# Tuning a minibinder against diphthine synthase

The target was a eukaryotic diphthine synthase: MNAVGACGVQLYNFGQTVSIVFFTDSWRPDSFYDKIQENRCIGLHTLCLLDIKVKEQSLENMARGRKIYEPPRYMTVNQAASQLLEVEDRRQAQAYTRDTLAVGIARVGADDQVIRVGTLEQLQHVDFGAPLHSLVLLGSRLHFLEFDILRENAVDLGRLNQILARDFPESTT

The starting binder was: GLSPEERERKMREIEEFLTALFRRRGGRPNLANFIARRKEAKMRFPELDFSDPEFQRWLNRLFARLYRRFRRR

Computed backbone of the complex, before any changes:
Amino acid sequence: MNAVGACGVQLYNFGQTVSIVFFTDSWRPDSFYDKIQENRCIGLHTLCLLDIKVKEQSLENMARGRKIYEPPRYMTVNQAASQLLEVEDRRQAQAYTRDTLAVGIARVGADDQVIRVGTLEQLQHVDFGAPLHSLVLLGSRLHFLEFDILRENAVDLGRLNQILARDFPESTT
Amino acid sequence: GLSPEERERKMREIEEFLTALFRRRGGRPNLANFIARRKEAKMRFPELDFSDPEFQRWLNRLFARLYRRFRRR
Repeated sequence: MNAVGACGVQLYNFGQTVSIVFFTDSWRPDSFYDKIQENRCIGLHTLCLLDIKVKEQSLENMARGRKIYEPPRYMTVNQAASQLLEVEDRRQAQAYTRDTLAVGIARVGADDQVIRVGTLEQLQHVDFGAPLHSLVLLGSRLHFLEFDILRENAVDLGRLNQILARDFPESTT
Repeated sequence: GLSPEERERKMREIEEFLTALFRRRGGRPNLANFIARRKEAKMRFPELDFSDPEFQRWLNRLFARLYRRFRRR
């Protein structure tokens, strides 16, 4: 039986990968927005690589040439979700919404991995623990087997099922 | 733990392993494979520290490259 293979070629593509960077007061780049819109317009998922800052120096140590570095900073799923929603509030082109399903991921493969499925709104508030975090924005091309993965990892199964029934009617049959 | 040279060798081995999986039809990019392939990698390379953020970053970048490489066109 090879039905999954045939369906998979048509339904399972990820689009281009994006990077979500730490916003500052003066630097809030949003080129990821257009790329996400391109992916989602054709139903593709988006893998979001979350920002990491390593080998940062304090202003004093940099000015004095000291090779003393600040601790690494790792963007969380919560920060990424908040920044994505901030950009949609500004751009208002519906590349995604507060209700868009996403998968928050931490430490996949480790014994203490966390995988949680919810809306972008919900993922702003889910604790994923220690780094490293990743985020997948779901497109419209879901394989029927993926619905089970989503339900098994739902932040709120009731809400997930409402969204699936609304946006993926085949998931309830 | 692993020496730096041993770790780098194992990382190349993971890349070869995952590339072979993506080349097979059942390894094509999808959400289920995104999750399962990392678990399979952990089972095949248990000596690597999957809780290490630098390794996880490298692995994420590898998946991004494989997704681009094996995307349908």

All structures here were computed, and the effect of each change was inferred from those predictions rather than measured.

## Trial 1

The binder changed from A to Y at position 64 and R to S at position 72. A64, in helix 3, had rested against target T17, while loop residue R72 had no lasting contact. The variant was dropped, with far worse predicted binding. It could not be placed confidently on the target. Tyrosine may have been too bulky for alanine's spot, though the two changes were not separated.

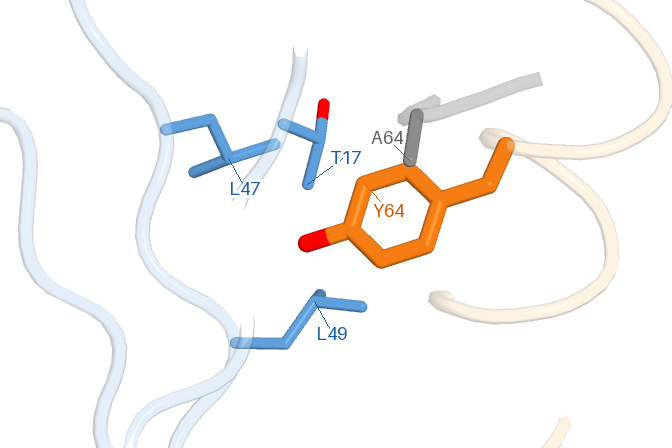
A to Y at position 64 near target T17, L47 and L49, with the old side chain gray, the new one orange and target residues blue. These views use one predicted model apiece and draw its polar contacts as dashes; some don't hold up in repeat predictions, and the text doesn't count them.

## Trial 2

Next came F to H at position 50 and A to W at position 64. Binder F50, in a loop, had lain against target G109 and A110, and A64 against T17. This was probably a much worse binder, with no reliable placement. Tryptophan could have crowded the interface, and polar histidine may have covered the target's loop less well than phenylalanine.

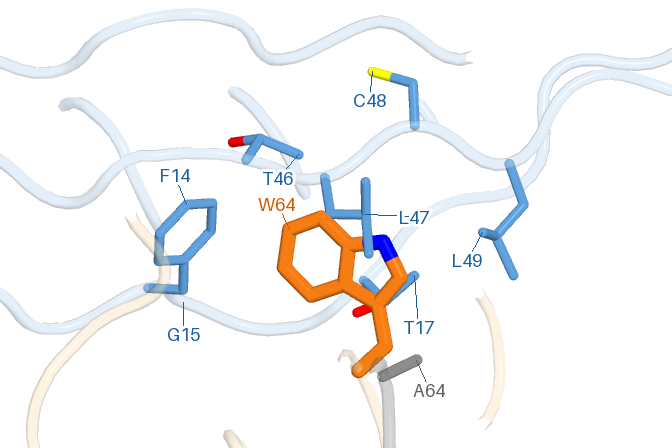
A to W at position 64, overlaid on the earlier pose near target T17, L47 and L49.

## Trial 3

This trial made A to S at position 32 and R to K at position 61. Binder A32, in helix 2, had grazed target E146 and I149, while R61, in helix 3, had no regular partner. With both changes, engagement was likely enhanced, and this became the best design so far. The backbone of S32 hydrogen-bonded to target E146, and K61 brushed L49. That bond may have helped, but it did not involve serine's hydroxyl, and neither change was tested alone.

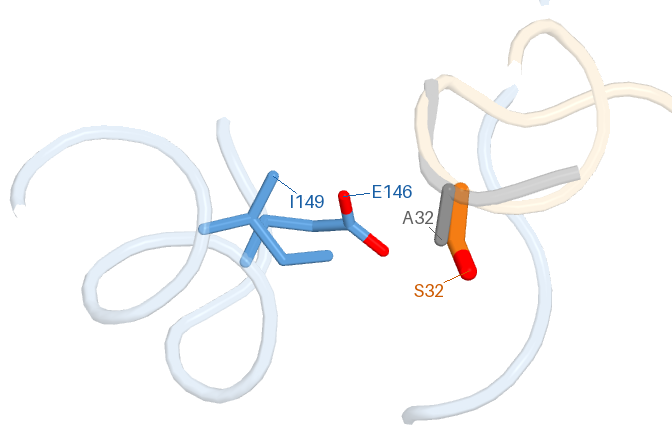
A to S at position 32, beside target E146 and I149.

## Trial 4

The only change was Y to F at position 67, in helix 3, where the tyrosine had leaned on target F14. Relative to the best design so far, this was likely beneficial for binding, and it was carried forward. F67 met both F14 and L47 of the target. Removing the hydroxyl probably let the ring sit more comfortably against these nonpolar side chains.

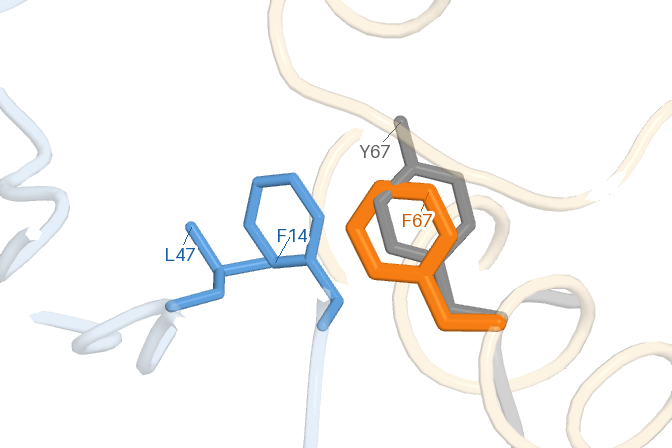
Y to F at position 67, beside target F14 and L47.

## Trial 5

The changes were S to A at position 32, K to R at position 61 and R to A at position 72. In the current model, all three old residues only skimmed the target: S32 at E146 and I149, K61 at L49, and R72 at Y12. Little effect on affinity was expected, so the variant was not adopted.

A32 and R61 kept those light contacts, and A72 settled against target Y12. Binder R28 traded packing on L11 for a hydrogen bond to Y12, while R71 stopped packing there. Since this undid trial 3 at no apparent cost, either that gain was fragile or A72 compensated.

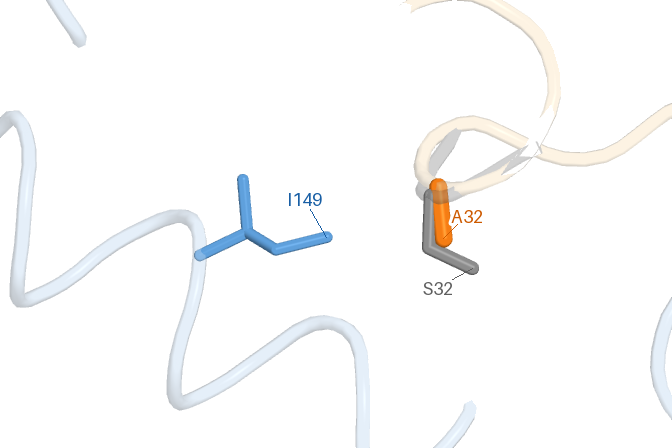
S to A at position 32, beside target I149.

## Trial 6

This trial combined F to Q at position 34, Q to N at position 56 and R to A at position 71. Binder F34, in helix 2, had covered target L47 and I105. Q56, in helix 3, had met R107 and L132 and hydrogen-bonded to the V108 backbone. Loop residue R71 had touched Y12 and G15, bonding to the G15 backbone.

The variant was predicted to bind far worse and was discarded. No dependable pose emerged. Plausibly, glutamine suited the nonpolar strands poorly, asparagine fell short of V108, and alanine gave up arginine's bond.

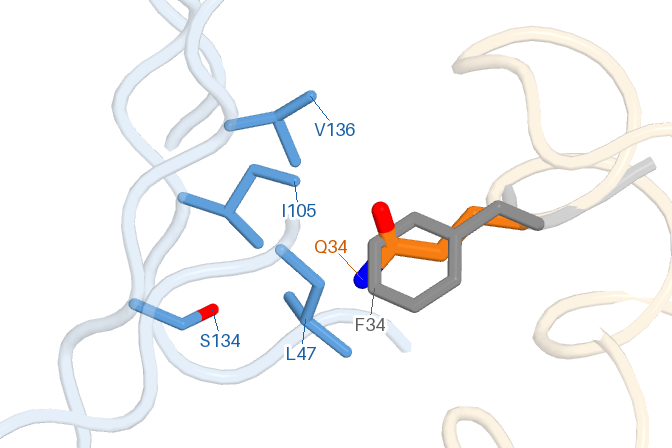
F to Q at position 34, overlaid on the earlier pose near target L47, I105 and V136.

## Trial 7

Here the binder took F to V at position 50, N to Q at position 60 and K to L at position 61. F50 had covered target G109 and A110, while N60, in helix 3, had packed against L49 and K61 had grazed it. The result was probably a far poorer binder.

Q60 still met L49, but V50 and L61 held no steady contacts. Binder L31, I35 and P53 also lost target V103, I115 and P131, respectively. Valine may have been too short to replace the ring, though the blame could be shared.

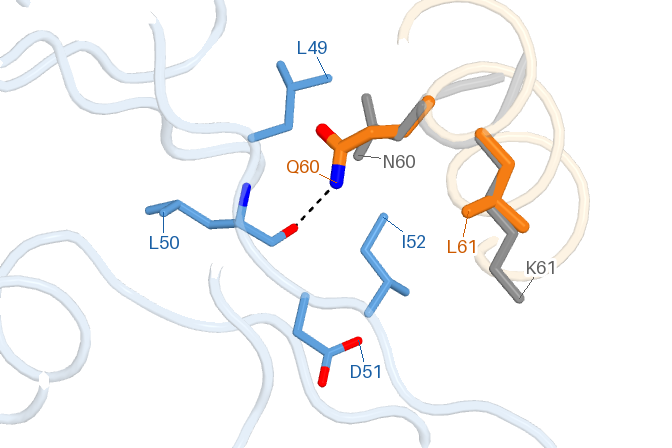
N to Q at position 60 and K to L at position 61 near target L49 and I52, with the old binder overlaid on the new pose.

## Trial 8

Two loop residues changed, R to E at position 25 and N to S at position 30. R25 had no consistent partner, and N30 had brushed target V9, N13, F14 and E146. Engagement was likely preserved, and the best design so far stayed in place.

S30 hydrogen-bonded to target E146, and E25 grazed Q10. Binder R28 moved from L11 to F14 and L31 gained L138, but P29 lost its backbone bond to N13 and I35 left I115. Gains and losses seemed to cancel.

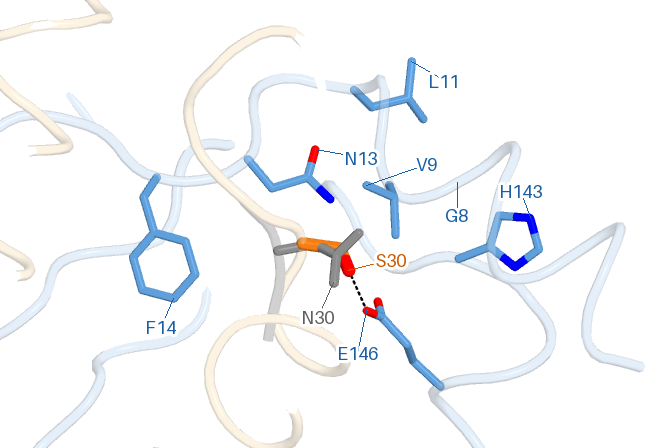
N to S at position 30, near target V9, N13, F14 and E146.

## Trial 9

The changes were S to D at position 32 and F to M at position 50. S32 had lightly touched target E146 and I149, and F50 had sat on G109 and A110. The pair was likely very detrimental to binding.

The binder adopted a different pose, with D32 skimming target C7, V9 and Q10, and M50 lacking a stable contact. Aspartate may have been repelled by E146, and flexible methionine may have been a poor substitute for a flat ring.

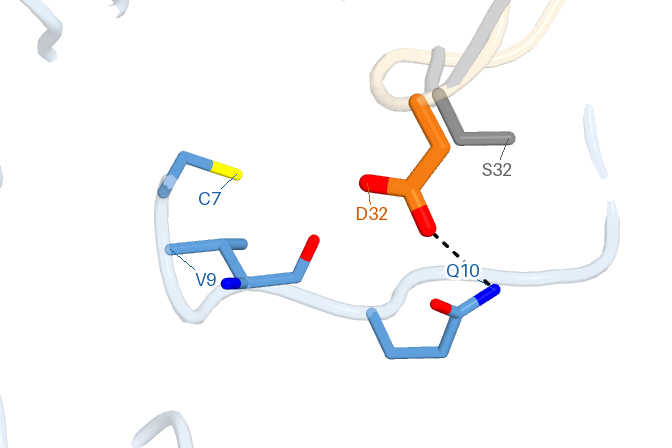
S to D at position 32 near target C7, V9 and Q10, with the old binder overlaid on the new pose.

## Trial 10

This trial made K to A at position 42, R to A at position 57 and K to R at position 61. Binder K42, in helix 2, had met target G109. In helix 3, R57 had rested on I52 and K61 had brushed L49. The predicted effect on affinity was beneficial, making this the best design so far.

A42 kept G109, A57 packed against L132, and R61 had no steady partner. Trimming two long, charged side chains may have eased the fit, and alanine favors helices, but no single change could be credited.

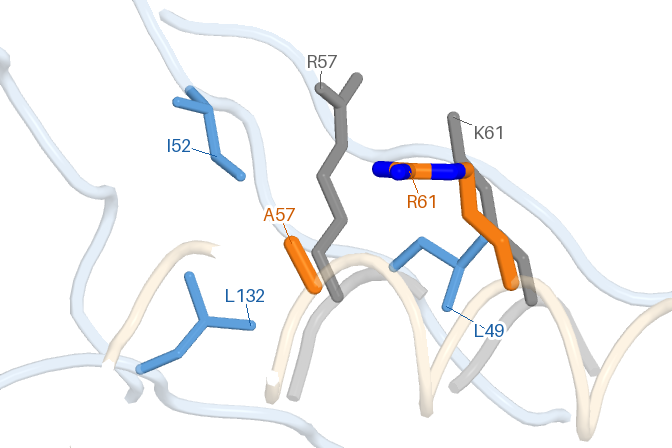
R to A at position 57 and K to R at position 61, near target L49, I52 and L132.

## Trial 11

The single change was A to L at position 42, where alanine had touched target G109. The variant was dropped for much worse predicted binding.

The pose shifted and L42 found no lasting contact. Binder L31, F50 and P53 lost target V103, A110 and P131, respectively. Lysine had fitted here earlier, so length alone was an unlikely cause. Leucine's branched shape may have been harder to accommodate.

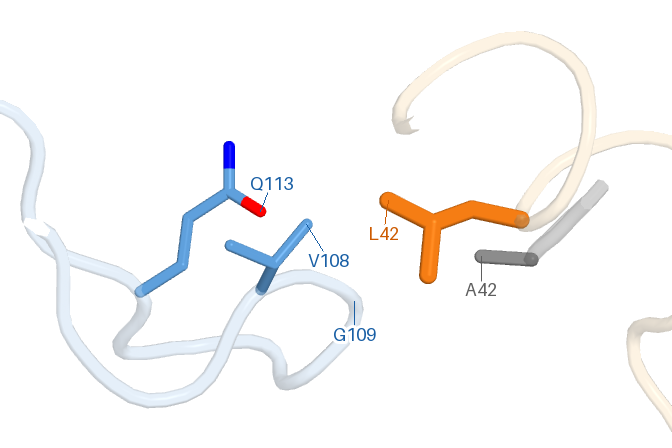
A to L at position 42, near target V108, G109 and Q113.

## Trial 12

Next was R to H at position 38, in helix 2, where arginine had lain against target V108. This was probably a far weaker binder. H38 still touched V108, but in a different overall pose. Arginine's reach or charge may have mattered, although the contacts did not explain the loss.

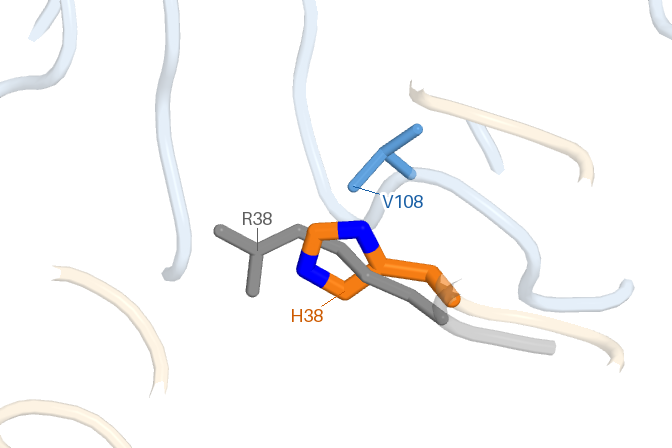
R to H at position 38 beside target V108, with the old binder overlaid on the new pose.

## Trial 13

Three loop residues changed: R to S at position 28, F to L at position 50 and R to S at position 72. R28 had packed against target Y12 and F50 against G109 and A110, while R72 had no fixed partner. With these changes, engagement was likely severely impaired.

The pose differed, and none of the new residues held onto the target. Leucine's nonpolar character may not have made up for the ring, though losing R28 could also have contributed.

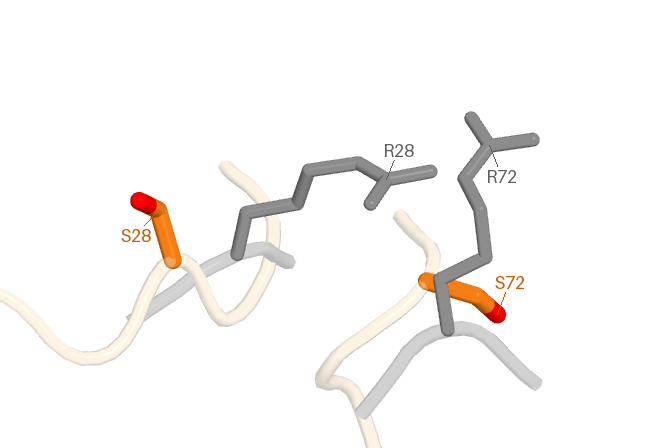
R to S at positions 28 and 72, with the old binder overlaid on the new pose and no target residue close enough to draw.

## Trial 14

The binder took F to I at position 34, R to L at position 38 and Q to R at position 56. F34 had spanned target F14, L47, I105 and V136, and R38 had met V108. Q56 had contacted R107 and L132 and bonded to the V108 backbone.

Against the best design so far, this was likely highly detrimental to binding. The model found no convincing arrangement. Isoleucine may have underfilled the nonpolar patch, and R56 would have brought positive charge near target R107, but the effects were inseparable.

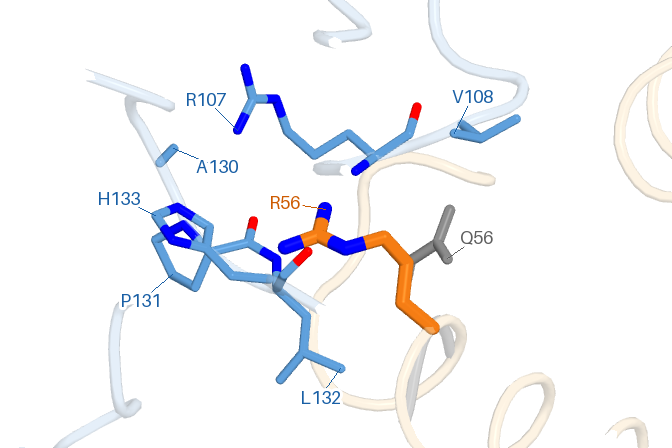
Q to R at position 56, overlaid on the earlier pose near target R107, V108 and L132.

## Trial 15

The changes were A to P at position 64 and R to I at position 72. A64 had touched target T17, and R72 had no regular contact. The expected effect on affinity was strongly detrimental.

P64 met target T17 and L47, I72 met L11, and binder N30 gained N13. However, binder R28, F34 and N60 lost Y12, V136 and L49, respectively. Proline lacks the backbone NH that helices rely on, so it may have distorted helix 3.

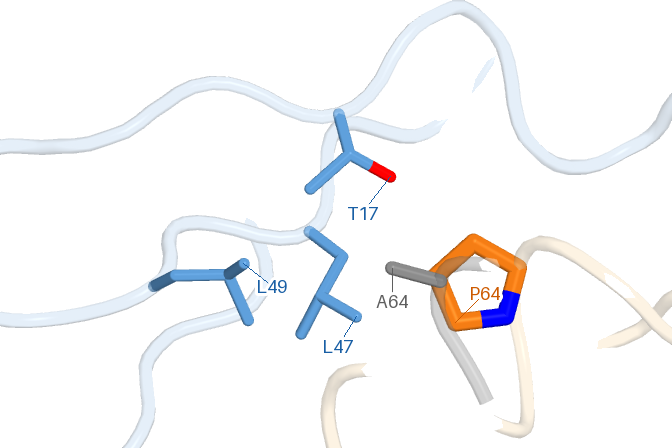
A to P at position 64, near target T17, L47 and L49.

## Trial 16

This trial made only L to K at position 31, in helix 2. The leucine had packed against target V103 and E146, with its backbone bonded to E146. The variant was predicted to bind far worse and was set aside. It had no trustworthy pose. Despite the acidic E146 nearby, burying a charge against V103 was probably too costly.

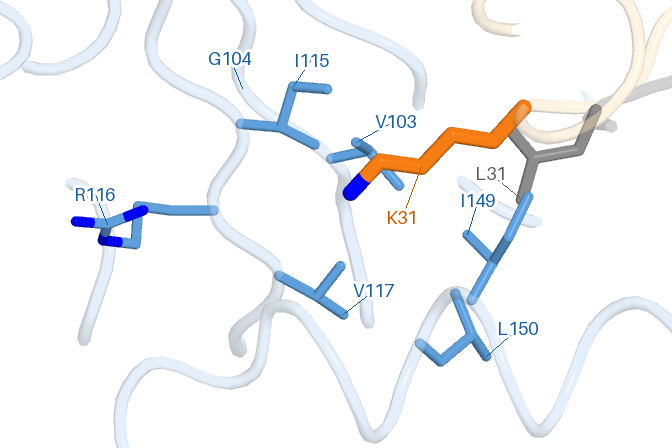
L to K at position 31, overlaid on the earlier pose near target V103, I115, I149 and L150.

## Trial 17

The changes were P to R at position 29, R to F at position 38 and F to Y at position 50. Binder P29, in a loop, had nestled against target Y12 and F14, with a backbone-to-backbone bond to N13. R38 had met V108, and F50 had covered G109 and A110.

This was probably a much worse binder, and its placement was uncertain. Losing proline may have loosened the loop, though either new ring could also have fitted badly.

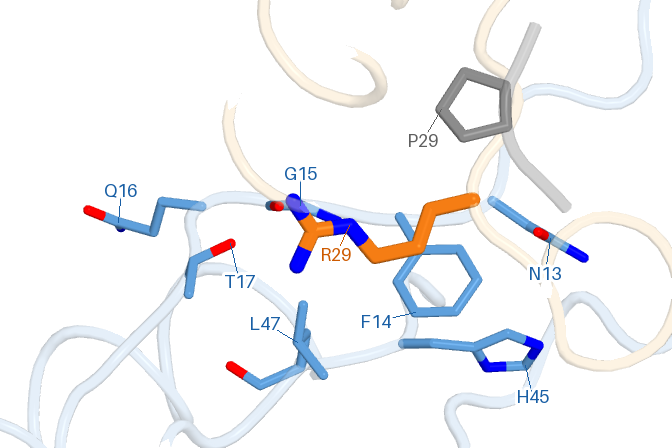
P to R at position 29, overlaid on the earlier pose near target N13, F14 and G15.

## What this target wants from a binder

The best design overall came from trial 10, with a confidently modelled interface and far better predicted binding than the start. It carried A to S at position 32, K to A at position 42, R to A at position 57 and Y to F at position 67.

Its sequence was: GLSPEERERKMREIEEFLTALFRRRGGRPNLSNFIARRKEAAMRFPELDFSDPEFQAWLNRLFARLFRRFRRR

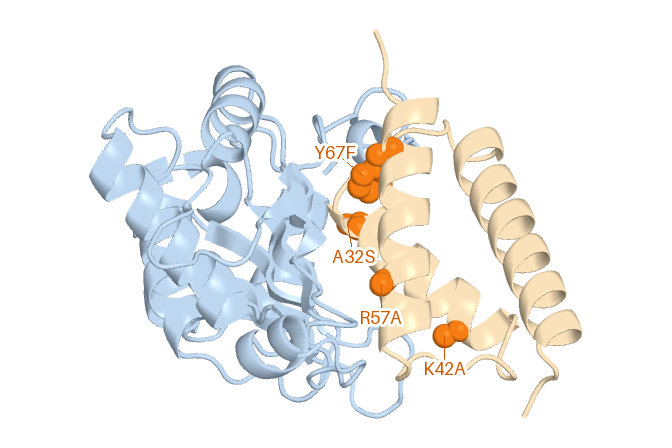
The final complex, with the target pale blue, the binder pale orange and side chains that differ from the start as orange spheres.

The predictions favor a nonpolar center, with binder L31 on target V103, I35 on I115, and F34 and F67 sharing F14 and L47. Around it, they favor R38 against target V108, F50 over G109 and A110, and the proline at 29 against Y12 and F14. Polar anchors came from binder Q56, N60 and R71, bonded to the target's V108 backbone, S134 and G15 backbone. Alanine suited positions 42, 57 and 64.

The clearest things to avoid, each tested alone, are lysine at 31, histidine at 38 and leucine at 42. Combined changes also argue, less directly, against replacing F34, F50 or Q56, placing aspartate at 32, or putting a large ring or proline at 64.